# Tuning a minibinder against a Kribbella RimI-like acetylase

The starting design is a helical minibinder of 92 residues. It rests mainly through its third and fourth helices on its target, a ribosomal protein S18 acetylase RimI-like enzyme from Kribbella.

Target sequence: MEDVHLRPATAADDEFLYDLHRRTLGDVIEATWGPWDDDVQREFHRKWFAPETVEIVFVGGRPAGMVQAAMTDATTFYISRIEIAPEVQGGGVGTALLRGLLDRARASGANAVELHVLQLNRARHLYERLGFRVANVEPPKLRMRLAL

Starting binder: MKKLTPEEKRRVEEEAKAVAAELQRAADEGAPEEEFFRLRAKLADVFSKNGLGPLAYVAFQLEPPKPGTTVAEYRELVEDLLEFMLKRLRKQ

Backbone model:
């Protein structure tokens, strides 16, 4: 198994993060809302992407993913974004990353982890295998929750 | 994105402004996060119903106010996001 390592994002990661987002969610976003508009999406990213709680995921020493997650109140750990590059999917990296986030949530005093996932996103199946259950349907997304 | 007539653009702009005002009032009133999720979906629907999927996606990125965000800061965020979307609508 290749080594998985995280570090805080910096401004130098902006292009990697935009490209990762398009490559990991582009198809699902297109299935949900229609064709990707690179000018709109890139300008939105440039203006509103904030790296303060973003971490870059490395696999085998190469940048291959990202996570954005934090406590949102005294008891809930929220995963705002989690993306793994297609070329490293299927090797257990997503499972390992999520289990590490659950450990972090427990260490932070959370009694639950929550996320939203697009209804058409196959990542839902991984979340279900790890014990997440649908807590609410908010089309085109699902709110999923795991009790710790 | 779908091209809209000038009248359709005006209607979309009016509807988007109305929902943005609802978001700002929700912040003024300290509404629960569920109301912000509902309102972002309502805003996205304004655009998606008119074939403006990329703008609907942008609207759906709006999060409820985070701990530590002032009402004034959140109101400004909503206004800035609205102007971003309307500039793209006007440019068609």
């Amino acid at each position: 198994m290749e080594d998985v390592h995280l570090r805080p994002a910096t401004a130098a990661d902006d292009e990697f993060l935009y490209d990762l987002h398009r490559r990991t969610l582009g198809d699902v976003i297109e299935a949900t809302w229609g064709p990707w508009d690179d000018d709109v999406q890139r300008e939105f990213h440039r203006k509103w992407f904030a790296p303060e709680t973003v971490e870059i995921v490395f696999v085998g020493g190469r940048p291959a993913g990202m996570v954005q997650a934090a406590m949102t109140d005294a008891t809930t750990f929220y995963i705002s974004r989690i993306e793994i590059a297609p070329e490293v999917q299927g090797g257990g990296v997503g499972t390992a990353l999520l289990r590490g986030l659950l450990d972090r949530a427990r260490a932070s005093g959370a009694n639950a982890v929550e996320l939203h996932v697009l209804q058409l996103n196959r990542a839902r199946h991984l979340y279900e295998r790890l014990g997440f259950r649908v807590a609410n349907v908010e089309p085109p997304k699902l709110r999923m929750r795991l009790a710790l | 994105m779908k091209k809209l007539t000038p009248e359709e653009k005006r209607r979309v702009e009016e509807e988007a402004k109305a929902v943005a005002a609802e978001l700002q009032r929700a912040a003024d009133e300290g509404a629960p996060e569920e109301e912000f999720f509902r309102l972002r979906a309502k805003l996205a629907d304004v655009f998606s119903k008119n074939g403006l999927g990329p703008l609907a996606y942008v609207a759906f990125q709006l999060e409820p106010p985070k701990p530590g965000t002032t009402v004034a800061e959140y109101r400004e965020l909503v206004e800035d996001l609205l102007e971003f979307m309307l500039k793209r609508l006007r440019k068609q």

On binder helix 3, Tyr57 lies against the target's Ile29, Trp33 and Gln41 and hydrogen-bonds to its His21. The binder's Val58, Gln61, Leu81 and Phe84 gather around target Phe44, while binder Arg88 forms a salt bridge with target Glu43.

All structures and effects on binding here are computed estimates, not measurements. Each variant is compared with its parent sequence, the best design up to that point, and its substitutions carry forward only where stated.

## 1. Positions 61 and 84

Q: Does changing glutamine 61 to asparagine and phenylalanine 84 to histidine compromise recognition of the target?

A: Yes, predicted recognition is compromised. The shorter Asn61 no longer reaches target Phe44. His84 keeps that contact but gives up the target's Val40, Glu43 and Trp48. Either substitution could be responsible, since both leave this largely hydrophobic patch less covered.

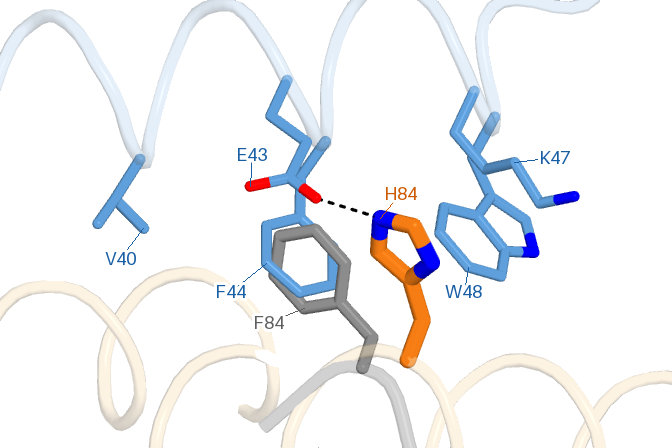
Phenylalanine 84 to histidine, with the old side chain gray, the new one orange, and target Val40, Glu43, Phe44, Lys47 and Trp48 blue. Here and below, any dashes link polar atoms that lie close in one sampled model; the description keeps to bonds found in a majority of the models.

## 2. Positions 55 and 81

Q: Is binding lost with leucine 55 to tyrosine and leucine 81 to alanine?

A: Yes, predicted binding declines sharply. Tyr55 makes fuller contact with target Val40, but Ala81 loses target Phe44, probably leaving a gap beside the ring. Binder Tyr57 also loses its hydrogen bond to target His21.

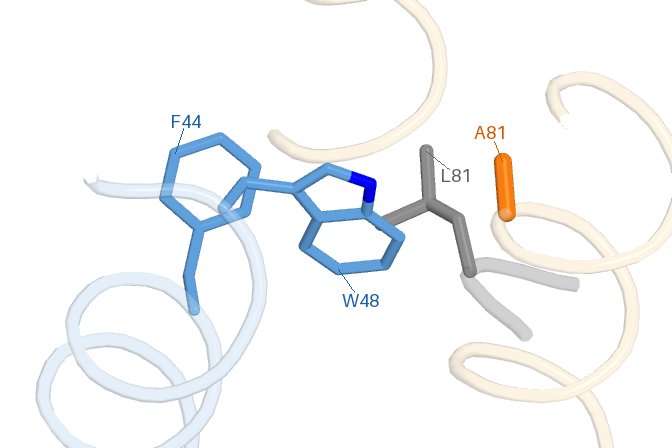
Leucine 81 to alanine, beside target Phe44 and Trp48.

## 3. Positions 56 and 61

Q: Would changing alanine 56 to leucine and glutamine 61 to arginine improve, impair or maintain binding?

A: It likely maintains binding. Leu56 leans on target Trp33, which alanine only grazes. Arg61 keeps the contact with target Phe44 but brings a positive charge near target Lys141, so gain and cost may cancel.

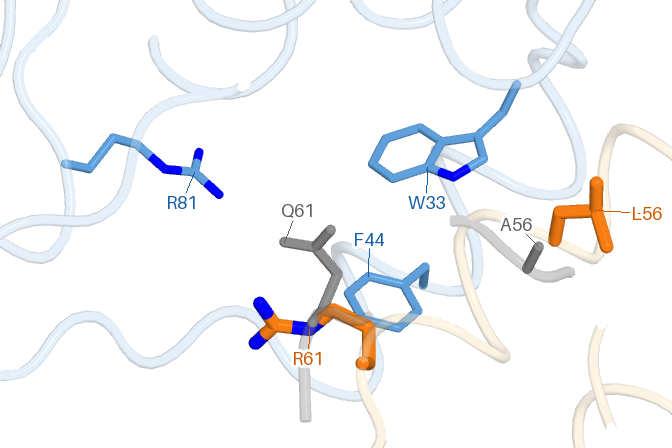
Glutamine 61 to arginine and alanine 56 to leucine, with target Trp33, Phe44 and Arg81.

## 4. Positions 40, 53 and 57

Q: Do arginine 40 to histidine, glycine 53 to methionine and tyrosine 57 to serine compromise recognition?

A: Yes, recognition is expected to suffer. Ser57 still meets target Trp33 and hydrogen-bonds to Gln41, but loses the target's Ile29 and His21. Met53 adds contact with target Trp33, apparently too little to compensate. Neither residue at binder position 40 makes a lasting contact.

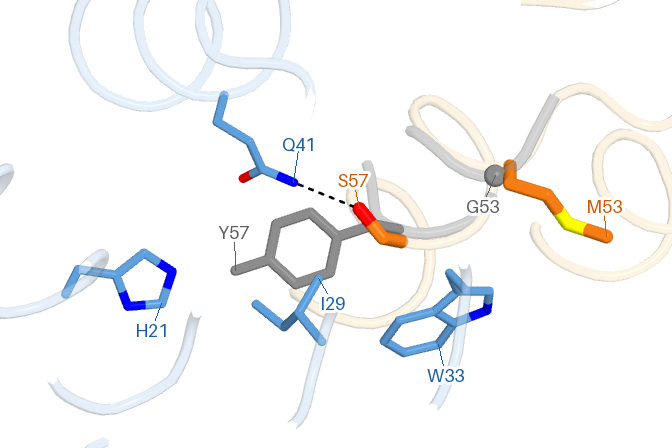
Tyrosine 57 to serine and glycine 53 to methionine, with target His21, Ile29, Trp33 and Gln41.

## 5. Positions 54, 57 and 88

Q: Is binding lost with proline 54 to threonine, tyrosine 57 to methionine and arginine 88 to lysine?

A: Yes, modelled binding declines. Thr54 keeps proline's contacts, and Lys88 keeps the salt bridge to target Glu43. Met57 occupies tyrosine's site without its ring or its hydrogen bond to target His21, a possible cost. Binder Glu33 also ends up near the target's acidic Asp73 and Glu114.

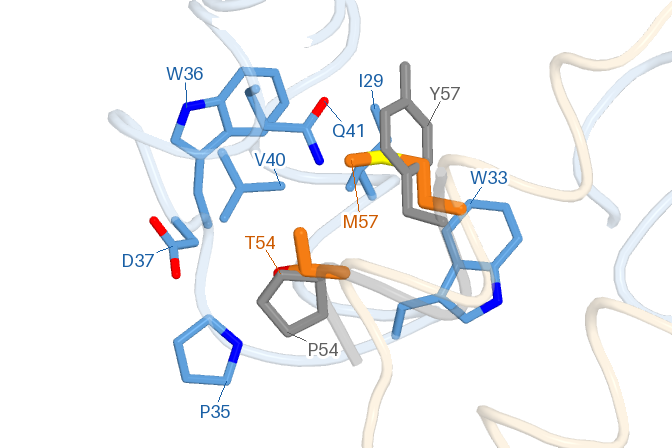
Tyrosine 57 to methionine and proline 54 to threonine, with target Ile29, Trp33, Asp37, Val40 and Gln41.

## 6. Positions 60 and 88

Q: Estimate whether phenylalanine 60 to histidine with arginine 88 to phenylalanine improves, impairs or maintains binding.

A: It likely improves binding, and both substitutions enter the parent sequence. His60 stays against target Trp33 and Pro140. Phe88 spreads over the target's Asp39, Val40 and Glu43, while binder Lys87 takes over the salt bridge to Glu43. The ion pair thus survives the loss of arginine, though the gain could come from either substitution.

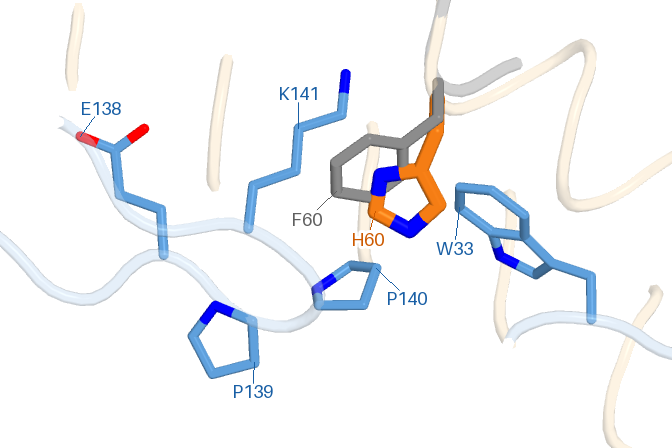
Phenylalanine 60 to histidine, near target Trp33, Pro140 and Lys141.

## 7. Positions 1 and 88

Q: Does changing methionine 1 to histidine and phenylalanine 88 to lysine compromise recognition?

A: No, predicted recognition is essentially unaffected. Position 1 has little contact to lose. Lys88 keeps target Val40 and pairs with target Glu43 in place of binder Lys87, exchanging one salt bridge for another.

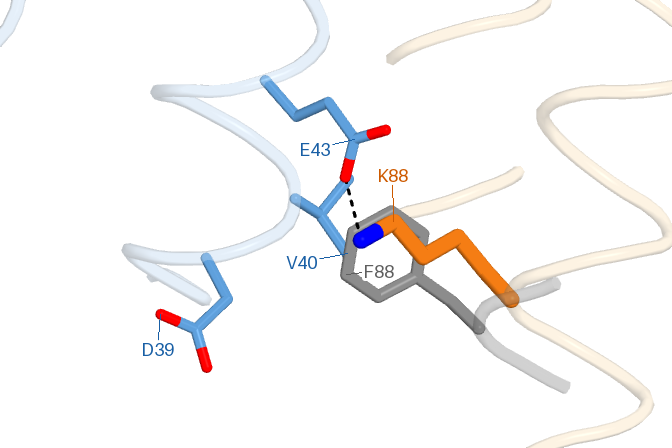
Phenylalanine 88 to lysine, beside target Asp39, Val40 and Glu43.

## 8. Positions 40 and 88

Q: Is binding lost with arginine 40 to alanine and phenylalanine 88 to glutamate?

A: No, it is predicted to be preserved. Glu88 only skims target Val40 and Glu43, and the salt bridge from binder Lys87 disappears. Ala40 removes a positive charge near target Lys141, which may offset those losses.

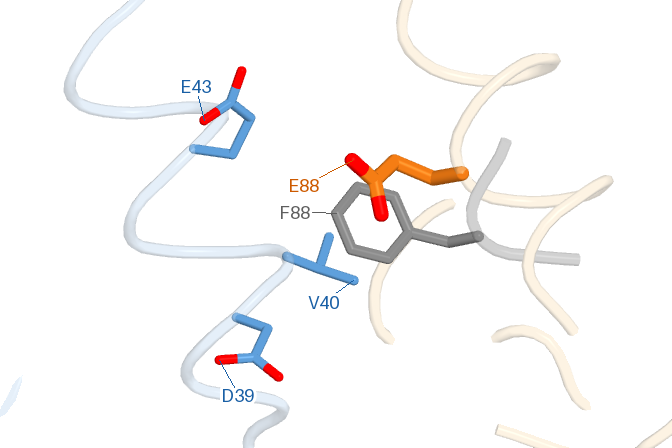
Phenylalanine 88 to glutamate, beside target Asp39, Val40 and Glu43.

## 9. Positions 40, 61 and 88

Q: Do arginine 40 to leucine, glutamine 61 to valine and phenylalanine 88 to tyrosine improve, impair or maintain binding?

A: They likely impair it. Leu40 removes the charge near target Lys141, and Val61 still meets target Phe44. Tyr88 loses target Asp39, and binder Leu55 slips off target Val40, but both losses also occur in the previous two variants. The contacts do not readily explain the decline.

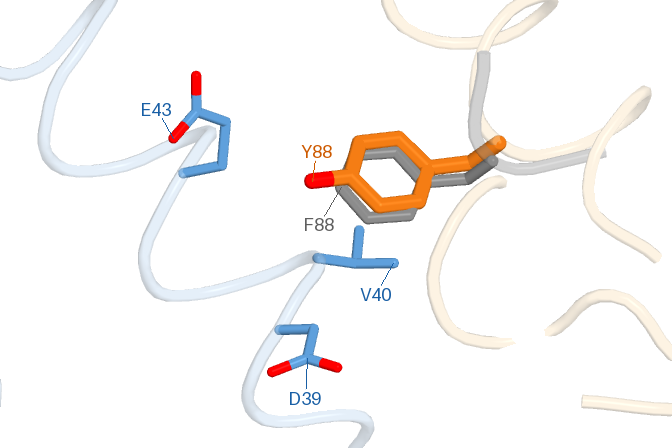
Phenylalanine 88 to tyrosine, beside target Asp39, Val40 and Glu43.

## 10. Positions 53 and 55

Q: Do glycine 53 to lysine and leucine 55 to lysine compromise recognition?

A: Yes, predicted recognition is severely compromised. The binder cannot be placed reliably, so its new contacts are unknown. In the parent sequence, Gly53 lies near target Trp33 and Leu55 rests on target Val40. Long, charged side chains plausibly fit poorly against these nonpolar groups.

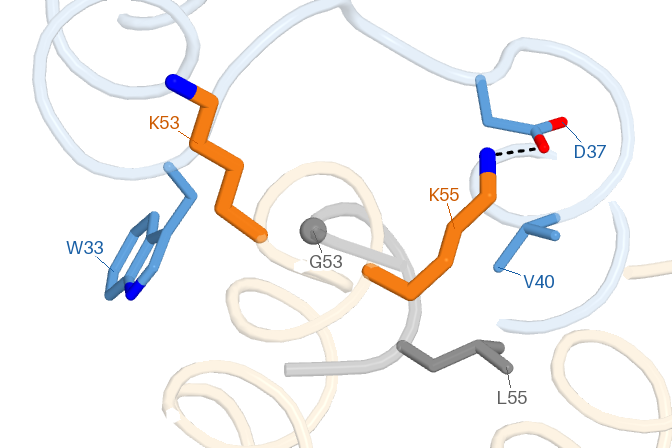
Glycine 53 to lysine and leucine 55 to lysine, with target Trp33, Asp37 and Val40.

## 11. Positions 37 and 57

Q: Is binding lost with phenylalanine 37 to arginine and tyrosine 57 to threonine?

A: Yes, computed binding declines. Arg37 gains a hydrogen bond to target His116. Thr57 retains the target's Ile29 and Trp33 but loses its His21 and Gln41, suggesting that a small side chain cannot span this site.

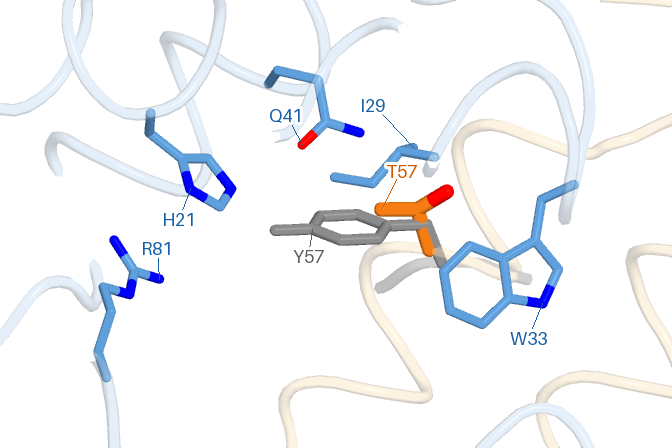
Tyrosine 57 to threonine, among target His21, Ile29, Trp33 and Gln41.

## 12. Positions 80 and 84

Q: Estimate whether aspartate 80 to histidine with phenylalanine 84 to isoleucine improves, impairs or maintains binding.

A: It likely impairs binding. His80 settles against target Trp48, but Ile84 trades the target's Val40, Glu43, Phe44 and Trp48 for Lys47 alone. Isoleucine branches close to the backbone and may be poorly shaped to reach this patch.

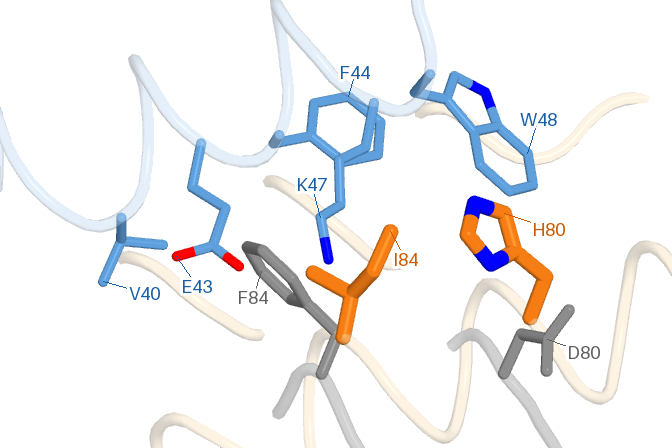
Phenylalanine 84 to isoleucine and aspartate 80 to histidine, with target Phe44, Lys47 and Trp48.

## 13. Positions 57 and 84

Q: Do tyrosine 57 to glutamine and phenylalanine 84 to arginine compromise recognition?

A: Yes, modelled recognition weakens. Gln57 hydrogen-bonds to target Gln41 but loses the target's His21 and Ile29. Arg84 leaves the aromatic patch and lies against target Lys47, where the like charges probably repel. Binder Lys87 also loses its salt bridge.

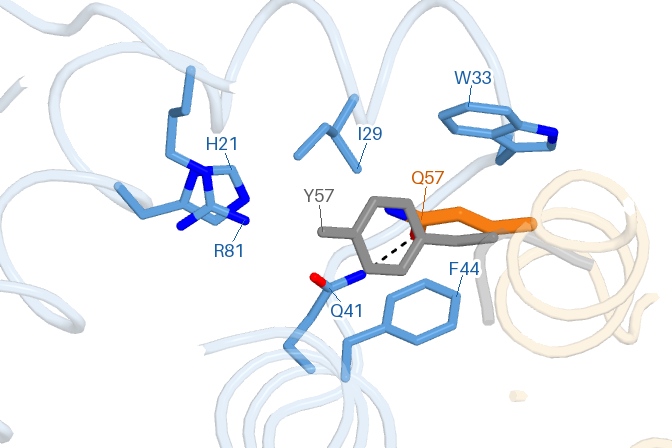
Tyrosine 57 to glutamine, among target His21, Ile29, Trp33, Gln41 and Phe44.

## 14. Positions 37 and 84

Q: Is binding lost with phenylalanine 37 to isoleucine and phenylalanine 84 to leucine?

A: No, a gain is predicted, and both substitutions join the parent sequence. Ile37 sits against target Glu138, which phenylalanine only brushes. Leu84 keeps the target's Glu43, Phe44 and Trp48, and the binder's Leu77 and Asp80 now also reach that tryptophan. The smaller leucine may let helix 4 settle closer, although its effect cannot be separated from that of Ile37.

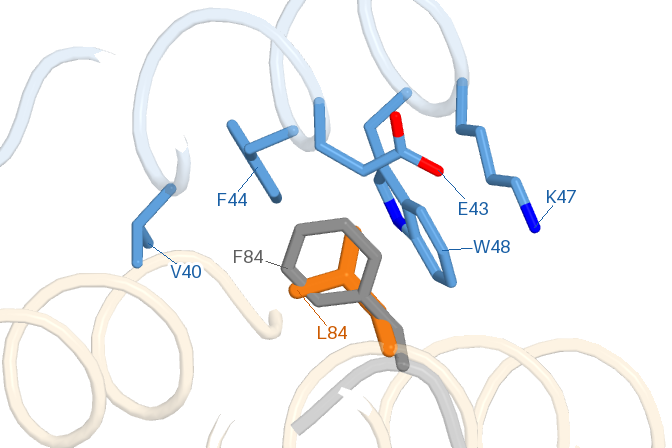
Phenylalanine 84 to leucine, with target Val40, Glu43, Phe44, Lys47 and Trp48.

## 15. Positions 37, 76 and 81

Q: Do isoleucine 37 to leucine, glutamate 76 to lysine and leucine 81 to tyrosine improve, impair or maintain binding?

A: They likely improve it, and all three carry forward. Leu37 keeps target Glu138, and position 76 remains out of contact. Tyr81 meets target Phe44 and Trp48 as leucine does, but its ring may suit those aromatic partners better. Binder His60 gains a hydrogen bond to target Trp33 and loses a backbone one to target Lys141. Binder Tyr57 loses its bond to target His21, so that bond appears dispensable.

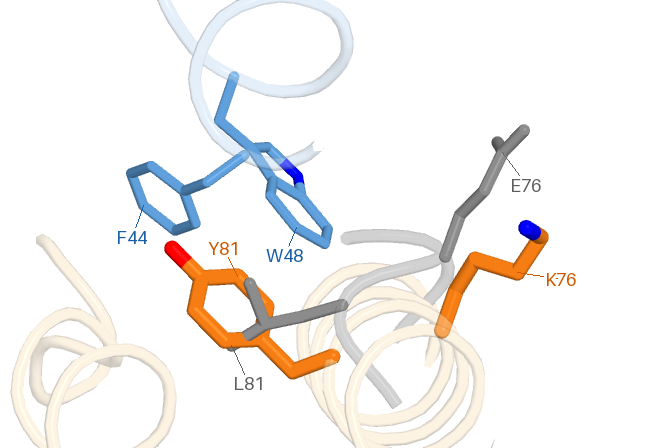
Leucine 81 to tyrosine and glutamate 76 to lysine, with target Phe44 and Trp48.

## 16. Positions 33 and 61

Q: Do glutamate 33 to leucine and glutamine 61 to threonine compromise recognition?

A: Yes, recognition is expected to weaken. In the parent sequence, Gln61 touches target Phe44 and hydrogen-bonds to target Lys141, whereas Thr61 does neither. Leu33 removes a negative charge near target Glu138, but any relief seems insufficient.

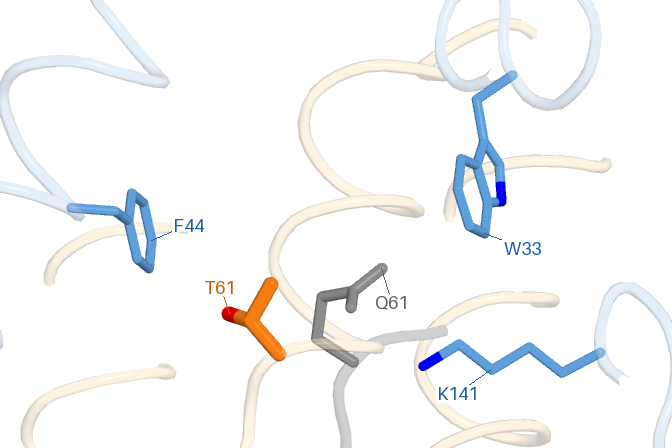
Glutamine 61 to threonine, near target Trp33, Phe44 and Lys141.

## 17. Positions 63 and 84

Q: Is binding lost with glutamate 63 to tryptophan and leucine 84 to tryptophan?

A: Yes, predicted binding falls steeply. Trp63 gives up glutamate's salt bridge to target Lys141 and finds no new partner. Trp84 touches more of the target helix than leucine and hydrogen-bonds to its Glu43. The lost ion pair or the bulk at position 84 may outweigh those added contacts.

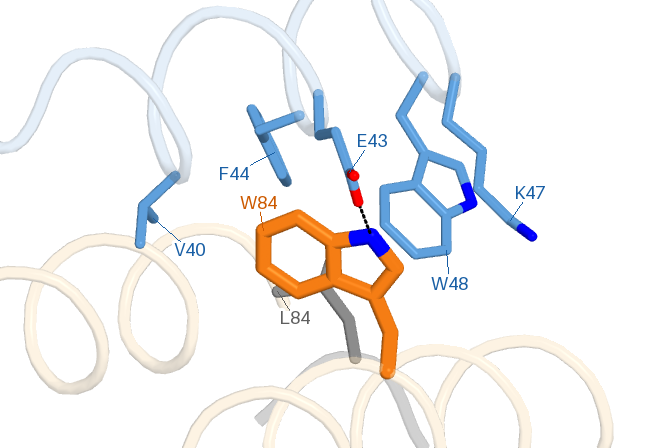
Leucine 84 to tryptophan, with target Val40, Glu43, Phe44, Lys47 and Trp48.

## 18. Positions 40 and 61

Q: Estimate whether arginine 40 to phenylalanine with glutamine 61 to leucine improves, impairs or maintains binding.

A: It likely impairs binding, by a wide margin. Neither new side chain holds a target contact. Phe40 removes a like charge near target Lys141, but Leu61 cannot hydrogen-bond to that lysine and also leaves target Phe44. The binder's Leu37 and Leu55 lose their contacts too, suggesting a broader shift.

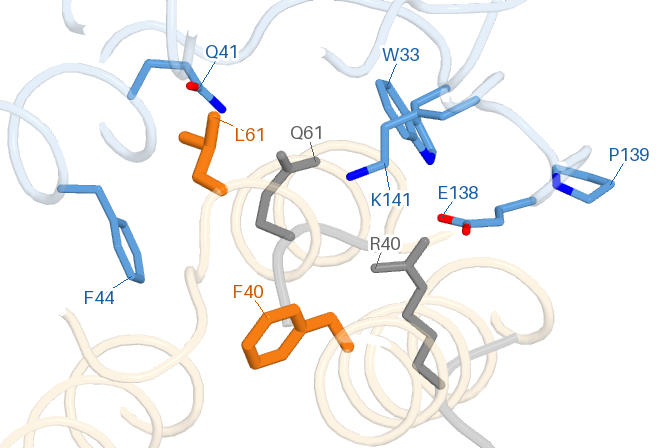
Glutamine 61 to leucine and arginine 40 to phenylalanine, with target Trp33, Phe44, Glu138 and Lys141.

## What this target wants from a binder

The best design is variant 15, predicted to bind far better than the start. It differs from the start in carrying Leu37, His60, Lys76, Tyr81, Leu84 and Phe88.

Final binder: MKKLTPEEKRRVEEEAKAVAAELQRAADEGAPEEEFLRLRAKLADVFSKNGLGPLAYVAHQLEPPKPGTTVAEYRKLVEDYLELMLKFLRKQ

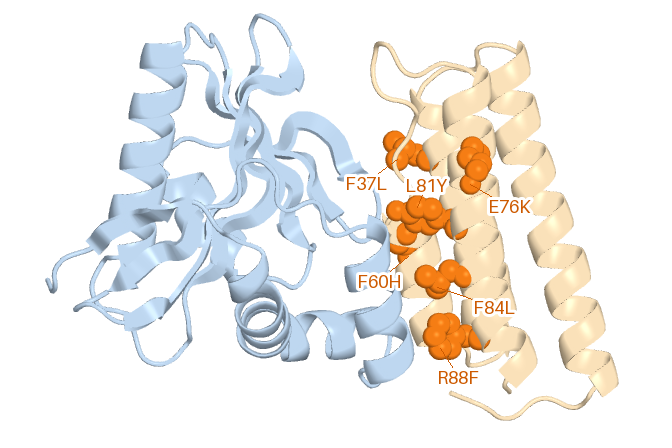
The final complex, with the target pale blue, the binder pale orange and the side chains that differ from the start as orange spheres.

Because every variant combines substitutions, preferences at single positions are inferences. On binder helix 3, the predictions favor tyrosine at 57, spanning target Ile29, Trp33 and Gln41, with histidine at 60 against the same tryptophan. Position 61 seems to need a long polar side chain: glutamine reaches target Phe44 and Lys141, and arginine is tolerated. The binder's nonpolar Pro54, Leu55 and Val58 cover target Val40 and Phe44, while its Glu63, in the following loop, pairs with target Lys141.

On helix 4, the predictions favor tyrosine at 81 and leucine at 84 around target Phe44 and Trp48, plus a positive partner for target Glu43, here Lys87. Position 88 is more permissive, with phenylalanine, lysine and glutamate variants faring alike. On helix 2, leucine or isoleucine at 37 adds contact with target Glu138.

The predictions disfavor variants that replace the binder's Tyr57, shorten Gln61 or make it nonpolar, shrink position 81 to alanine, or put lysines at 53 and 55. At position 84, they argue against histidine, isoleucine, arginine and tryptophan.